A loop tryptophan, with a second tryptophan beside it, was the landmark of the site on this target, the DNA repair enzyme 6-O-methylguanine-DNA methyltransferase from Saccharomycetales. The binder was a 119-residue nanobody. All structures and binding changes described here came from computational prediction, and none was measured.

Target sequence: MNLDDEKKAFHYAVYDTVSRIPHGNVTTYGHIAYLIGRPQNSRQVGSSLKHLRYIRERLNQEGAGLGEVPWWRVVNSAGIISPRNFGEFEQATLLRGEGVVVSERHKMDLEQYGWFPDDVE

Starting nanobody: QVKLEESGGGLVQAGRSLRLSCAASEHLSSLLLMGWFRQAPGKERESVAVIEGSGDATSYADSVKGRFTISRDNAKKTLYLQMNSLKPEDTAVYYCAAGSRGTSEFDSWGQGTQVTVSS

Backbone model:
């Protein structure tokens, strides 16, 4: 396995795992990293989601079969939309459209809306 | 790619109203988000208002809350921005934008329409 194969496997795991977050729920970058067996790589999860369009398209050209990835359902560990990722304004809109209460400071109650399973398969 | 074409810009006196329209080449429900952005001379482009392509959730910049309303007409494939109580600070080129469901960004942009608000 070469380095490019490891990077592709990482991105696929991120997108597949994010796709399992239920409608109306959120999880954190750190929990996605935990679920994919890369608990030290929460920043890389964020970067993967930031570049979703390009990377998902490339993976699908190679047969990954990835559908829509609900990137807006991932927030930081404080339950706050990250200031620079994915457009805070736009992410809040999408979450509110799913019935998630998002404050004017872009914070939500992880106790109420959080999705934190121990594994996804 | 969705094509977007703005209209309705112009010169208007402060305190008056203007309605912008944005015609899209495909059904709005096929898009994740649509929005209006603006760029004043010497400033960076900023979000003004955003609406879901298929739902009714919206968000507004603080500077326009209570004055501007984003809406859409699915049958006409058209996005609107109703701008009331216009101020000289609202002077800018206004852009319509759309984000497709496979992306985390706005990937389609109109050419822009000028709005100039005089004192």
């Amino acid at each position: 396995m070469n380095l490019d194969d490891e990077k592709k496997a990482f991105h696929y795991a991120v997108y597949d795992t994010v796709s399992r977050i239920p409608h109306g729920n959120v999880t954190t970058y750190g929990h996605i990293a935990y679920l994919i067996g890369r608990p030290q790589n929460s920043r890389q999860v964020g970067s993967s989601l930031k570049h979703l369009r390009y990377i998902r398209e490339r993976l699908n050209q190679e047969g990954a079969g990835l559908g829509e990835v609900p990137w807006w359902r991932v927030v930081n560990s404080a339950g706050i939309i990250s200031p620079r990722n994915f457009g805070e304004f736009e992410q809040a809109t999408l979450l509110r459209g799913e019935g998630v209460v998002v404050s004017e400071r872009h914070k939500m109650d992880l106790e109420q809306y959080g999705w934190f399973p121990d594994d996804v398969e | 790619q969705v094509k977007l074409e703005e209209s309705g810009g112009g010169l208007v006196q402060a305190g008056r109203s203007l309605r912008l329209s944005c015609a899209a080449s495909e059904h709005l429900s096929s898009l994740l988000l649509m929005g209006w952005f603006r760029q004043a001379p010497g400033k960076e482009r900023e979000s003004v208002a955003v609406i879901e392509g298929s739902g009714d959730a919206t968000s507004y910049a603080d500077s326009v809350k209570g004055r501007f309303t984003i809406s859409r007409d699915n049958a006409k494939k058209t996005l609107y921005l109703q701008m009331n109580s216009l101020k000289p600070e609202d002077t800018a080129v206004y852009y319509c934008a759309a984000g497709s469901r496979g992306t985390s960004e706005f990937d389609s942009w109109g050419q822009g329409t000028q709005v100039t608000v005089s004192s």

Numbering runs sequentially along each chain, without an antibody scheme. In the starting model, the binder's CDR1 residues Leu32 and Leu33 lay across the target's Trp71, Trp72, Glu90 and Leu94. CDR2 met the target helix bearing Phe89, Glu90 and Thr93, while CDR3 reached the target's Leu49, Arg53, Glu68, Trp71 and Glu90. Every mutation was made in the binder, and each mutant was compared with the template, meaning the best design up to that point.

## Mutant 1: position 106

Per the model, Phe106 to Tyr in CDR3 probably raised affinity. The phenylalanine had rested against the target's Glu90. Tyrosine kept that contact, added a hydrogen bond to it and also packed against the target's Phe86. A ring with a hydroxyl plausibly suited this mixed aromatic and acidic spot, even though binder Ser47 lost its own bond to Glu90 and binder Thr103 and Ser104 lost contacts with the target's Trp71. This mutant became the template.

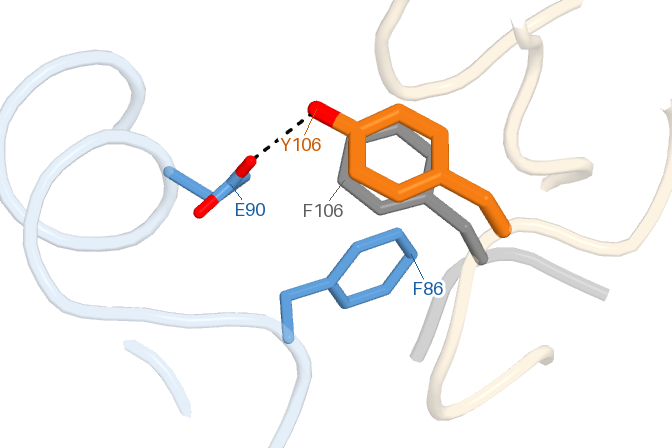
Phe106 to Tyr, with the old side chain in gray, the new one in orange and target Phe86 and Glu90 in blue. In every panel, a dashed line is a polar contact in that particular model; some don't hold up in repeat predictions, and the text doesn't count them.

## Mutant 2: position 33

Following Leu33 to Phe in CDR1, predicted binding fell sharply. Leucine had sat against the target's Phe86, Glu90 and Leu94, and phenylalanine reached all three plus Thr93. However, binder Leu32 came off the target's Trp72, and binder Val50 came off Thr93. The larger ring may have made room for itself at its neighbours' expense.

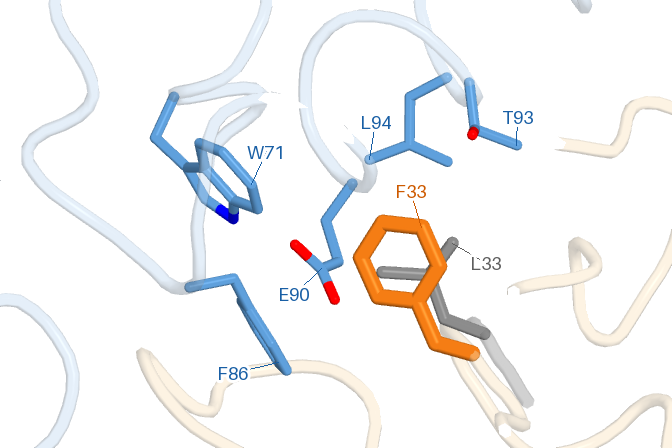
Leu33 to Phe beside target Trp71, Phe86, Glu90, Thr93 and Leu94.

## Mutant 3: position 50

For Val50 to Ser in CDR2, the predicted direction of binding was steeply downward. Valine had packed against the target's Glu90 and Thr93, whereas serine offered only a hydrogen bond to Glu90. Binder Ala57 and Ala61 also lost their hold on the target's Thr93 and Phe89, respectively. One polar bond apparently could not replace a close nonpolar fit along this helix.

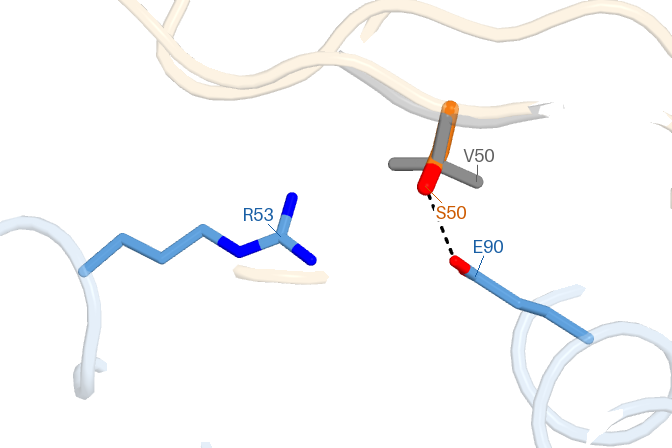
Val50 to Ser near target Arg53 and Glu90, with the old binder superimposed on the new pose.

## Mutant 4: position 32

With Leu32 to Met in CDR1, the binder was predicted to fall far short of the template. Leucine had nestled among the target's Trp72, Phe86 and Leu94, but the mutant could not be placed reliably. Methionine is also hydrophobic, so leucine's branched shape may have mattered, though there were no new contacts to check this against.

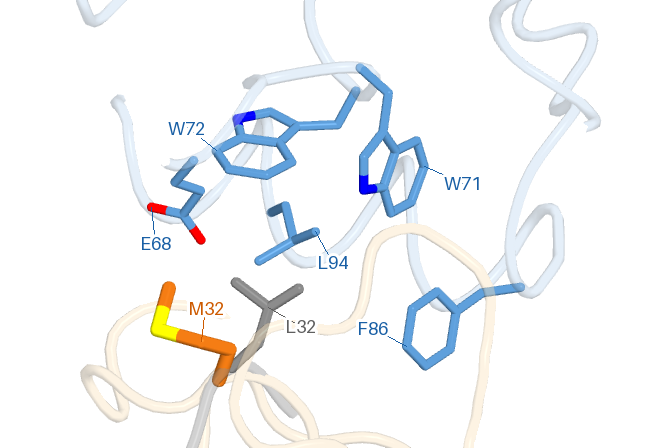
Leu32 to Met, overlaid on the template's pose, among target Glu68, Trp71, Trp72, Phe86 and Leu94.

## Mutant 5: position 104

I'd call Ser104 to Ala in CDR3 neutral for predicted binding. Serine had touched the target's Asn85 and formed a backbone-to-backbone hydrogen bond with its Phe86. Alanine lacked that bond but packed against the target's Leu52, Trp71 and Asn85, while binder Glu105 gained contact with the target's Arg53. The exchange seemed roughly even, and the template stayed.

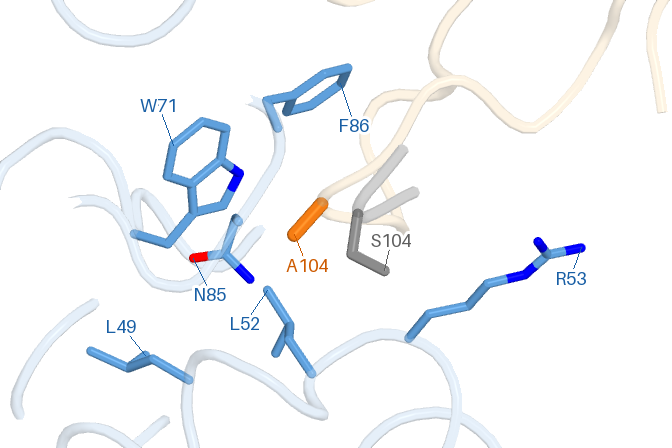
Ser104 to Ala among target Leu49, Leu52, Arg53, Trp71, Asn85 and Phe86.

## Mutant 6: position 33

When Leu33 to Arg was introduced, modelled binding weakened greatly. Leucine's contacts with the target's Phe86, Glu90 and Leu94 gave way to an uncertain docking. Arginine might seem a natural partner for Glu90, but a long, charged side chain probably sat poorly beside the two hydrophobic residues.

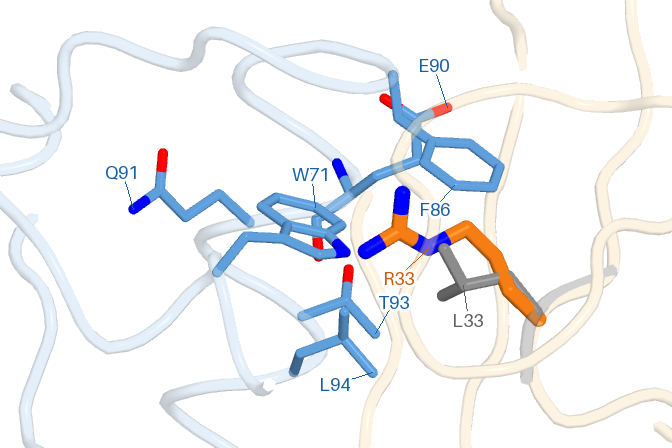
Leu33 to Arg, overlaid on the template's pose, near target Phe86, Glu90, Thr93 and Leu94.

## Mutant 7: position 50

According to the model, Val50 to Met probably lowered affinity. Methionine kept valine's contact with the target's Glu90 but traded Thr93 for Phe89. Binder Ser59 lost a hydrogen bond to the target's Arg96, and binder Ala61 left Phe89. CDR1 and CDR3 made new contacts around the target's Trp71 and Lys50, yet these did not compensate. Taken with the serine mutant, this suggested a position suited to a compact nonpolar residue.

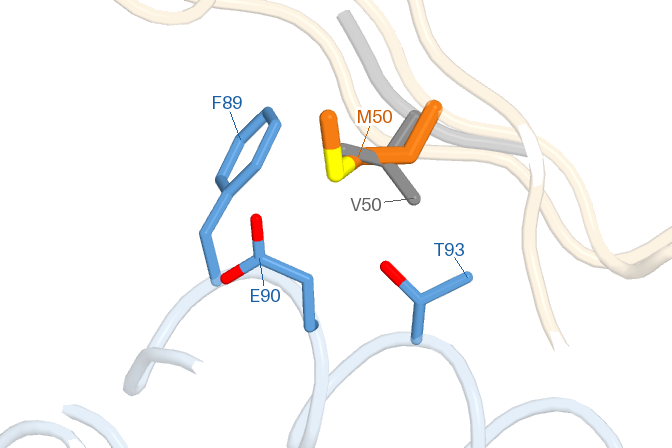
Val50 to Met against target Phe89, Glu90 and Thr93.

## Mutant 8: position 101

After Arg101 to Tyr in CDR3, predicted binding was greatly reduced. Arginine had formed a salt bridge with the target's Glu68, which an uncharged tyrosine cannot do. Losing that pairing was a plausible cause, although the mutant had no dependable pose to inspect.

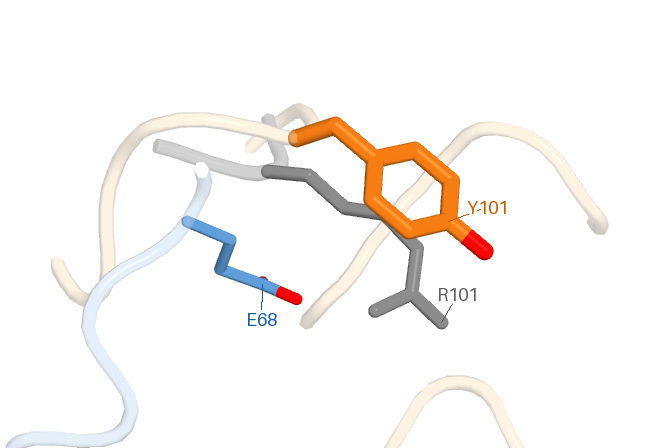
Arg101 to Tyr, overlaid on the template's pose, beside target Glu68.

## Mutant 9: position 104

For Ser104 to Leu, predicted binding moved neither up nor down to any real extent. Like alanine, leucine gave up the backbone bond to the target's Phe86, and it packed against the target's Leu52, Arg53, Trp71 and Asn85. Binder Leu33 gained the target's Thr93, while binder Leu32 lost Trp72. The position appeared to have room for a larger group without rewarding it, so serine stayed.

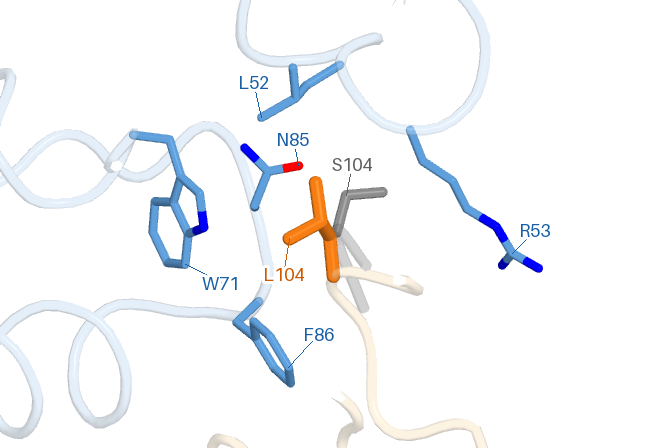
Ser104 to Leu among target Leu52, Arg53, Trp71, Asn85 and Phe86.

## Mutant 10: positions 57, 58 and 105

Carrying Ala57 to Gly, Thr58 to Val and Glu105 to Gly together, the binder performed far below the template in the prediction. Alanine had packed against the target's Thr93 and Arg96, whereas glycine only grazed Thr93 and Gly97. The other two positions had marginal contact before and after, and binder Ala61 lost the target's Phe89. Reduced packing and the flexibility of two new glycines could both have contributed, so no single mutation could be blamed.

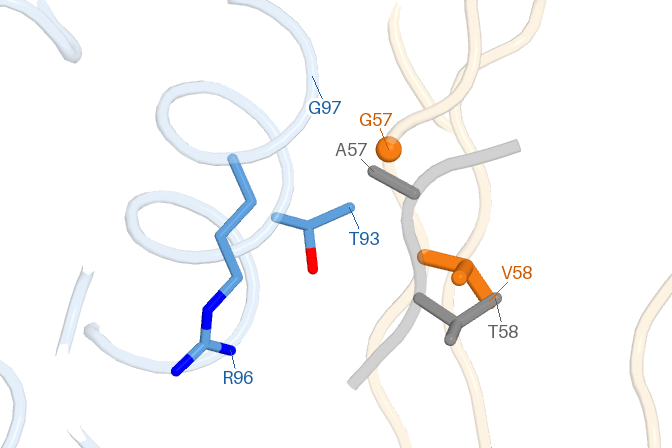
Ala57 to Gly and Thr58 to Val near target Thr93, Arg96 and Gly97.

## Mutant 11: positions 51, 101 and 106

I'd count the combination of Ile51 to Ser, Arg101 to Lys and Tyr106 to His a heavy loss for predicted binding. Isoleucine had only brushed the target's Thr93, but arginine had paired with its Glu68, and tyrosine had engaged its Phe86 and Glu90. Lysine and histidine are shorter than the residues they replaced and might have missed those partners. With no reliable pose, the three effects could not be separated.

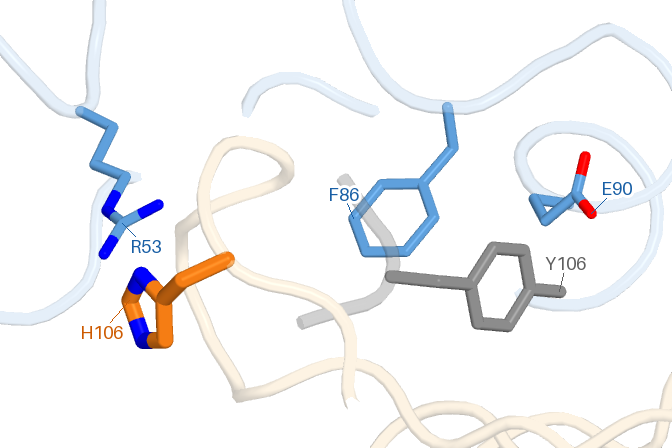
Tyr106 to His, overlaid on the template's pose, near target Arg53, Phe86 and Glu90.

## Mutant 12: positions 33, 52 and 57

Once Leu33 to Lys, Glu52 to Phe and Ala57 to Gln were introduced, expected binding became much weaker. All three original residues had faced the target helix spanning Glu90 to Arg96, with leucine and alanine packed against it and glutamate just in reach. The mutant found no convincing placement. Added bulk and a charge at position 33 were both possible causes, and neither was isolated.

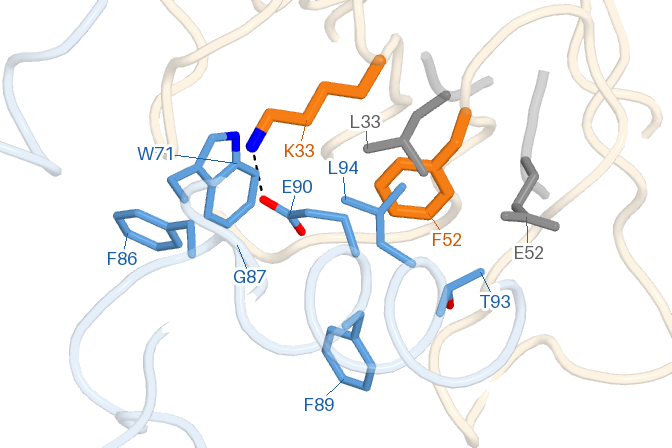
Leu33 to Lys and Glu52 to Phe near target Phe86, Phe89, Glu90, Thr93 and Leu94.

## Mutant 13: position 51

The model indicated that Ile51 to Tyr in CDR2 probably lowered affinity. Isoleucine had scarcely reached the target's Thr93. Tyrosine made no consistent target contact, and the nanobody docked differently. This position usually points into a nanobody's own core, so the effect may have come indirectly, through the shape of CDR2.

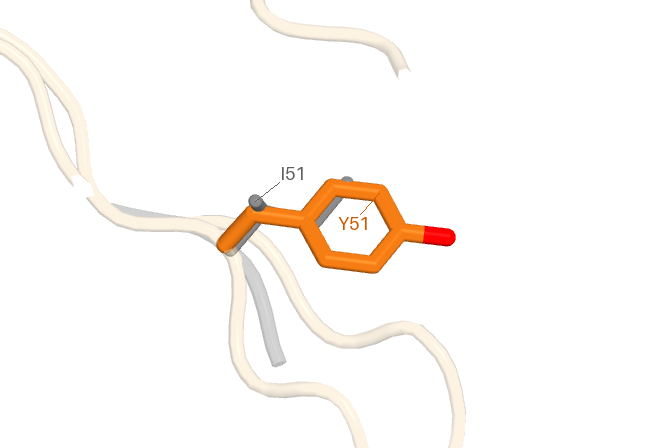
Ile51 to Tyr, with the old binder superimposed on the new pose and no target residue close enough to draw.

## Mutant 14: position 103

Following Thr103 to Ser in CDR3, predicted binding was enhanced. Both residues only skimmed the target's Arg53, Trp71 and Phe86, so the differences lay elsewhere. Binder Leu32 gained the target's Trp71, binder Arg101 packed against the target's Glu68, and binder Ser104 bonded to the backbone of the target's Lys50. Near the target's Glu104, an unfavourable approach by binder Asp62 disappeared, as did a salt bridge from binder Lys65. Removing a methyl group may have let the loop settle more closely. This mutant became the template, keeping Tyr106.

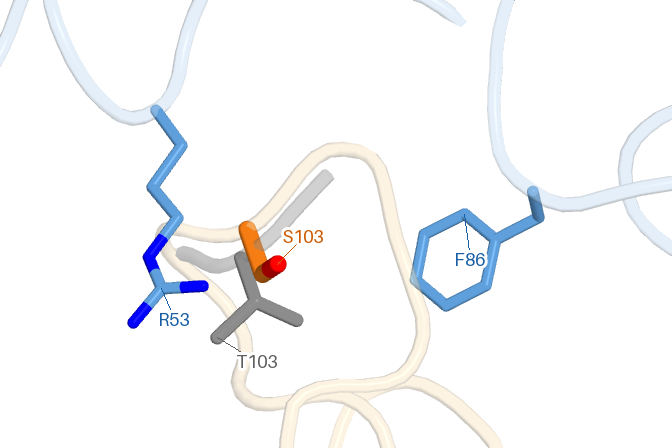
Thr103 to Ser near target Arg53 and Phe86.

## Mutant 15: position 32

For Leu32 to Gln, the predicted trend in binding was downward. Glutamine kept leucine's contacts with the target's Trp72 and Leu94, lost Trp71 and Phe86, and formed a hydrogen bond to the target's Glu68. Binder Arg101 meanwhile lost its hold on Glu68, and binder Ser104 lost its bond to the target's Lys50. The new bond thus seemed to displace an existing pairing. As with methionine, an unbranched side chain was a poor substitute in this aromatic patch.

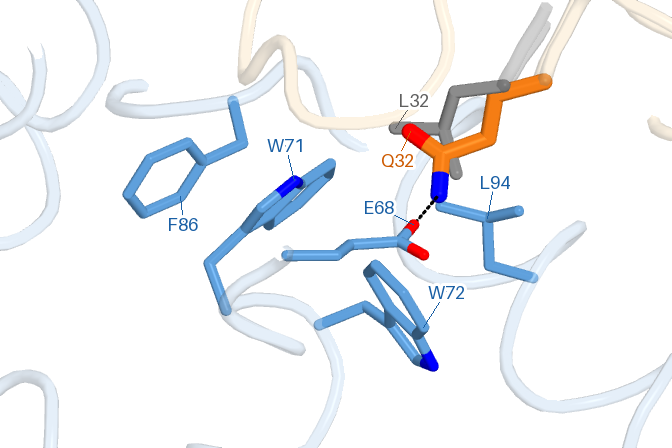
Leu32 to Gln among target Glu68, Trp71, Trp72, Phe86 and Leu94.

## Mutant 16: position 33

Assessed on the newer template, Leu33 to Phe left the binder far behind in predicted binding. The ring added the target's Trp71 and Thr93 to leucine's contacts, and binder Lys65 regained its salt bridge. However, binder Arg101 stopped packing against the target's Glu68, and binder Ser104 lost its bond to the target's Lys50. Again, the ring appeared to gain contacts locally while disturbing others.

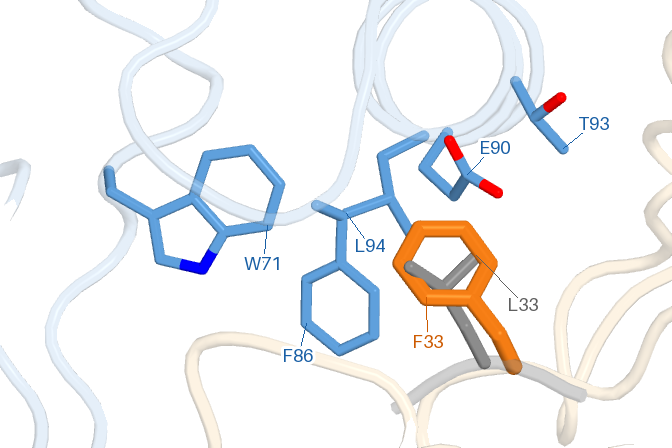
Leu33 to Phe beside target Trp71, Phe86, Glu90, Thr93 and Leu94.

## Mutant 17: position 52

I'd judge Glu52 to Tyr in CDR2 a major setback for predicted binding. Glutamate had lightly touched the target's Thr93, Leu94 and Gly97, and the mutant yielded no trustworthy pose. Such faint contacts did not explain the loss, although an aromatic ring may have been too bulky so near the helix.

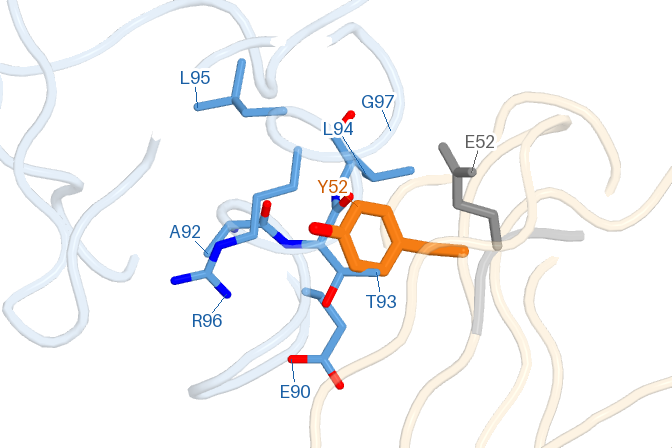
Glu52 to Tyr, overlaid on the template's pose, along the target stretch from Glu90 to Gly97.

## Mutant 18: position 58

With Thr58 to Gln introduced in CDR2, modelled binding stayed about the same. Each residue made only glancing contact with the target's Thr93, as would be expected at the rim of an interface. The template was kept.

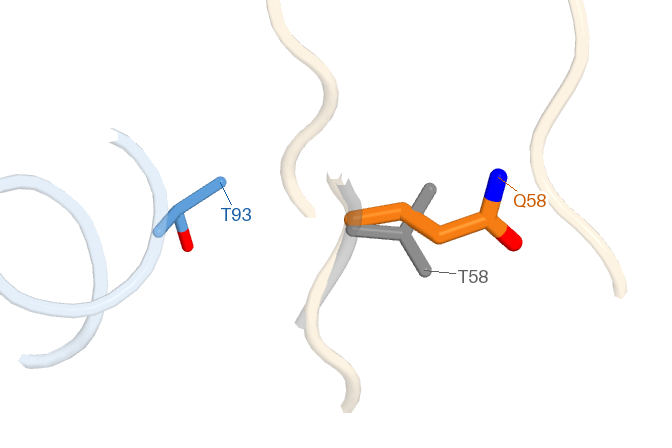
Thr58 to Gln beside target Thr93.

## Mutant 19: positions 33, 99 and 102

Per the model, Leu33 to Phe, Gly99 to Ile and Gly102 to Thr together probably boosted affinity. The pose shifted, and the phenylalanine lay on the target's Phe89, Glu90, Thr93 and Leu94, away from Phe86. Isoleucine packed against the target's Glu90, where glycine had only skirted Phe86, while threonine remained peripheral near the target's Leu52, Arg53 and Arg56.

Binder Ser103 gained the target's Arg53, and binder Ser104 gained Trp71 and a bond to the Leu49 backbone. In exchange, binder Leu32 left the target's Trp72 and Phe86, and binder Ser47 left Phe89. Because Phe33 alone had twice fared badly, one or both CDR3 mutations probably enabled a pose that accommodated it. All three were carried forward.

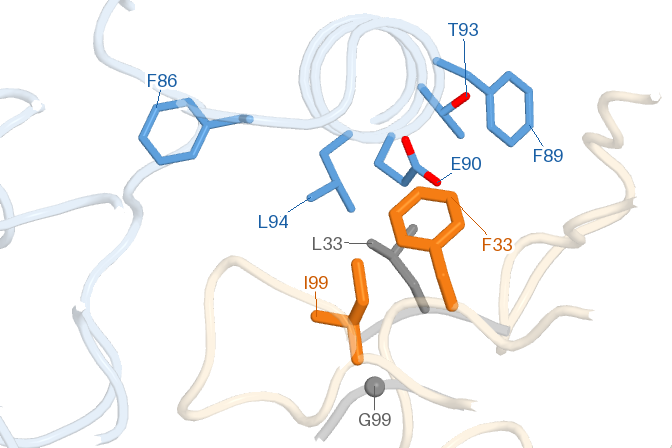
Leu33 to Phe and Gly99 to Ile near target Phe86, Phe89, Glu90, Thr93 and Leu94.

## The resulting design

Mutant 19 was the best overall, with a confidently modelled interface and far better predicted binding than the start. It carried Leu33 to Phe, Gly99 to Ile, Gly102 to Thr, Thr103 to Ser and Phe106 to Tyr.

Final sequence: QVKLEESGGGLVQAGRSLRLSCAASEHLSSLLFMGWFRQAPGKERESVAVIEGSGDATSYADSVKGRFTISRDNAKKTLYLQMNSLKPEDTAVYYCAAISRTSSEYDSWGQGTQVTVSS

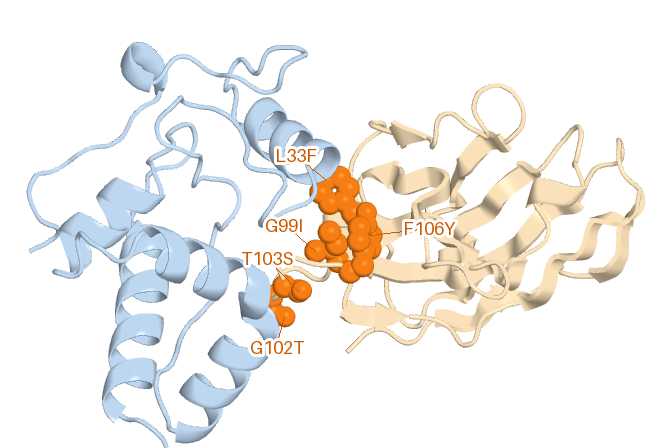
The final complex, with the target in pale blue, the binder in pale orange and side chains that differ from the start as orange spheres.

## What the target asked of a binder

Along the target helix bearing Phe89, Glu90, Thr93 and Leu94, the predictions favoured close nonpolar packing with a well-placed hydroxyl. Binder Tyr106 both packed against and hydrogen-bonded to Glu90, and binder position 50 did best with compact valine. Position 33 needed a hydrophobic residue: leucine, or phenylalanine when Ile99 and Thr102 accompanied it.

Beside the target's Trp71 and Leu94, the predictions favoured branched leucine at binder position 32. Arginine was preferred at binder position 101, facing the target's Glu68, although the final model showed packing there in place of the earlier salt bridge. Small Ser103 suited the CDR3 stretch that bonded to the target's backbone at Leu49, Lys50 and Trp71, and binder Asp107 ended up in a salt bridge with the target's Arg53. Binder positions 58 and 104 tolerated the single substitutions tried.

The predictions argued against positive charge at binder position 33, tyrosine at 51, 52 or 101, and serine or methionine at 50. They also disfavoured mutations that won a local hydrogen bond or extra packing while pulling neighbouring residues off the target.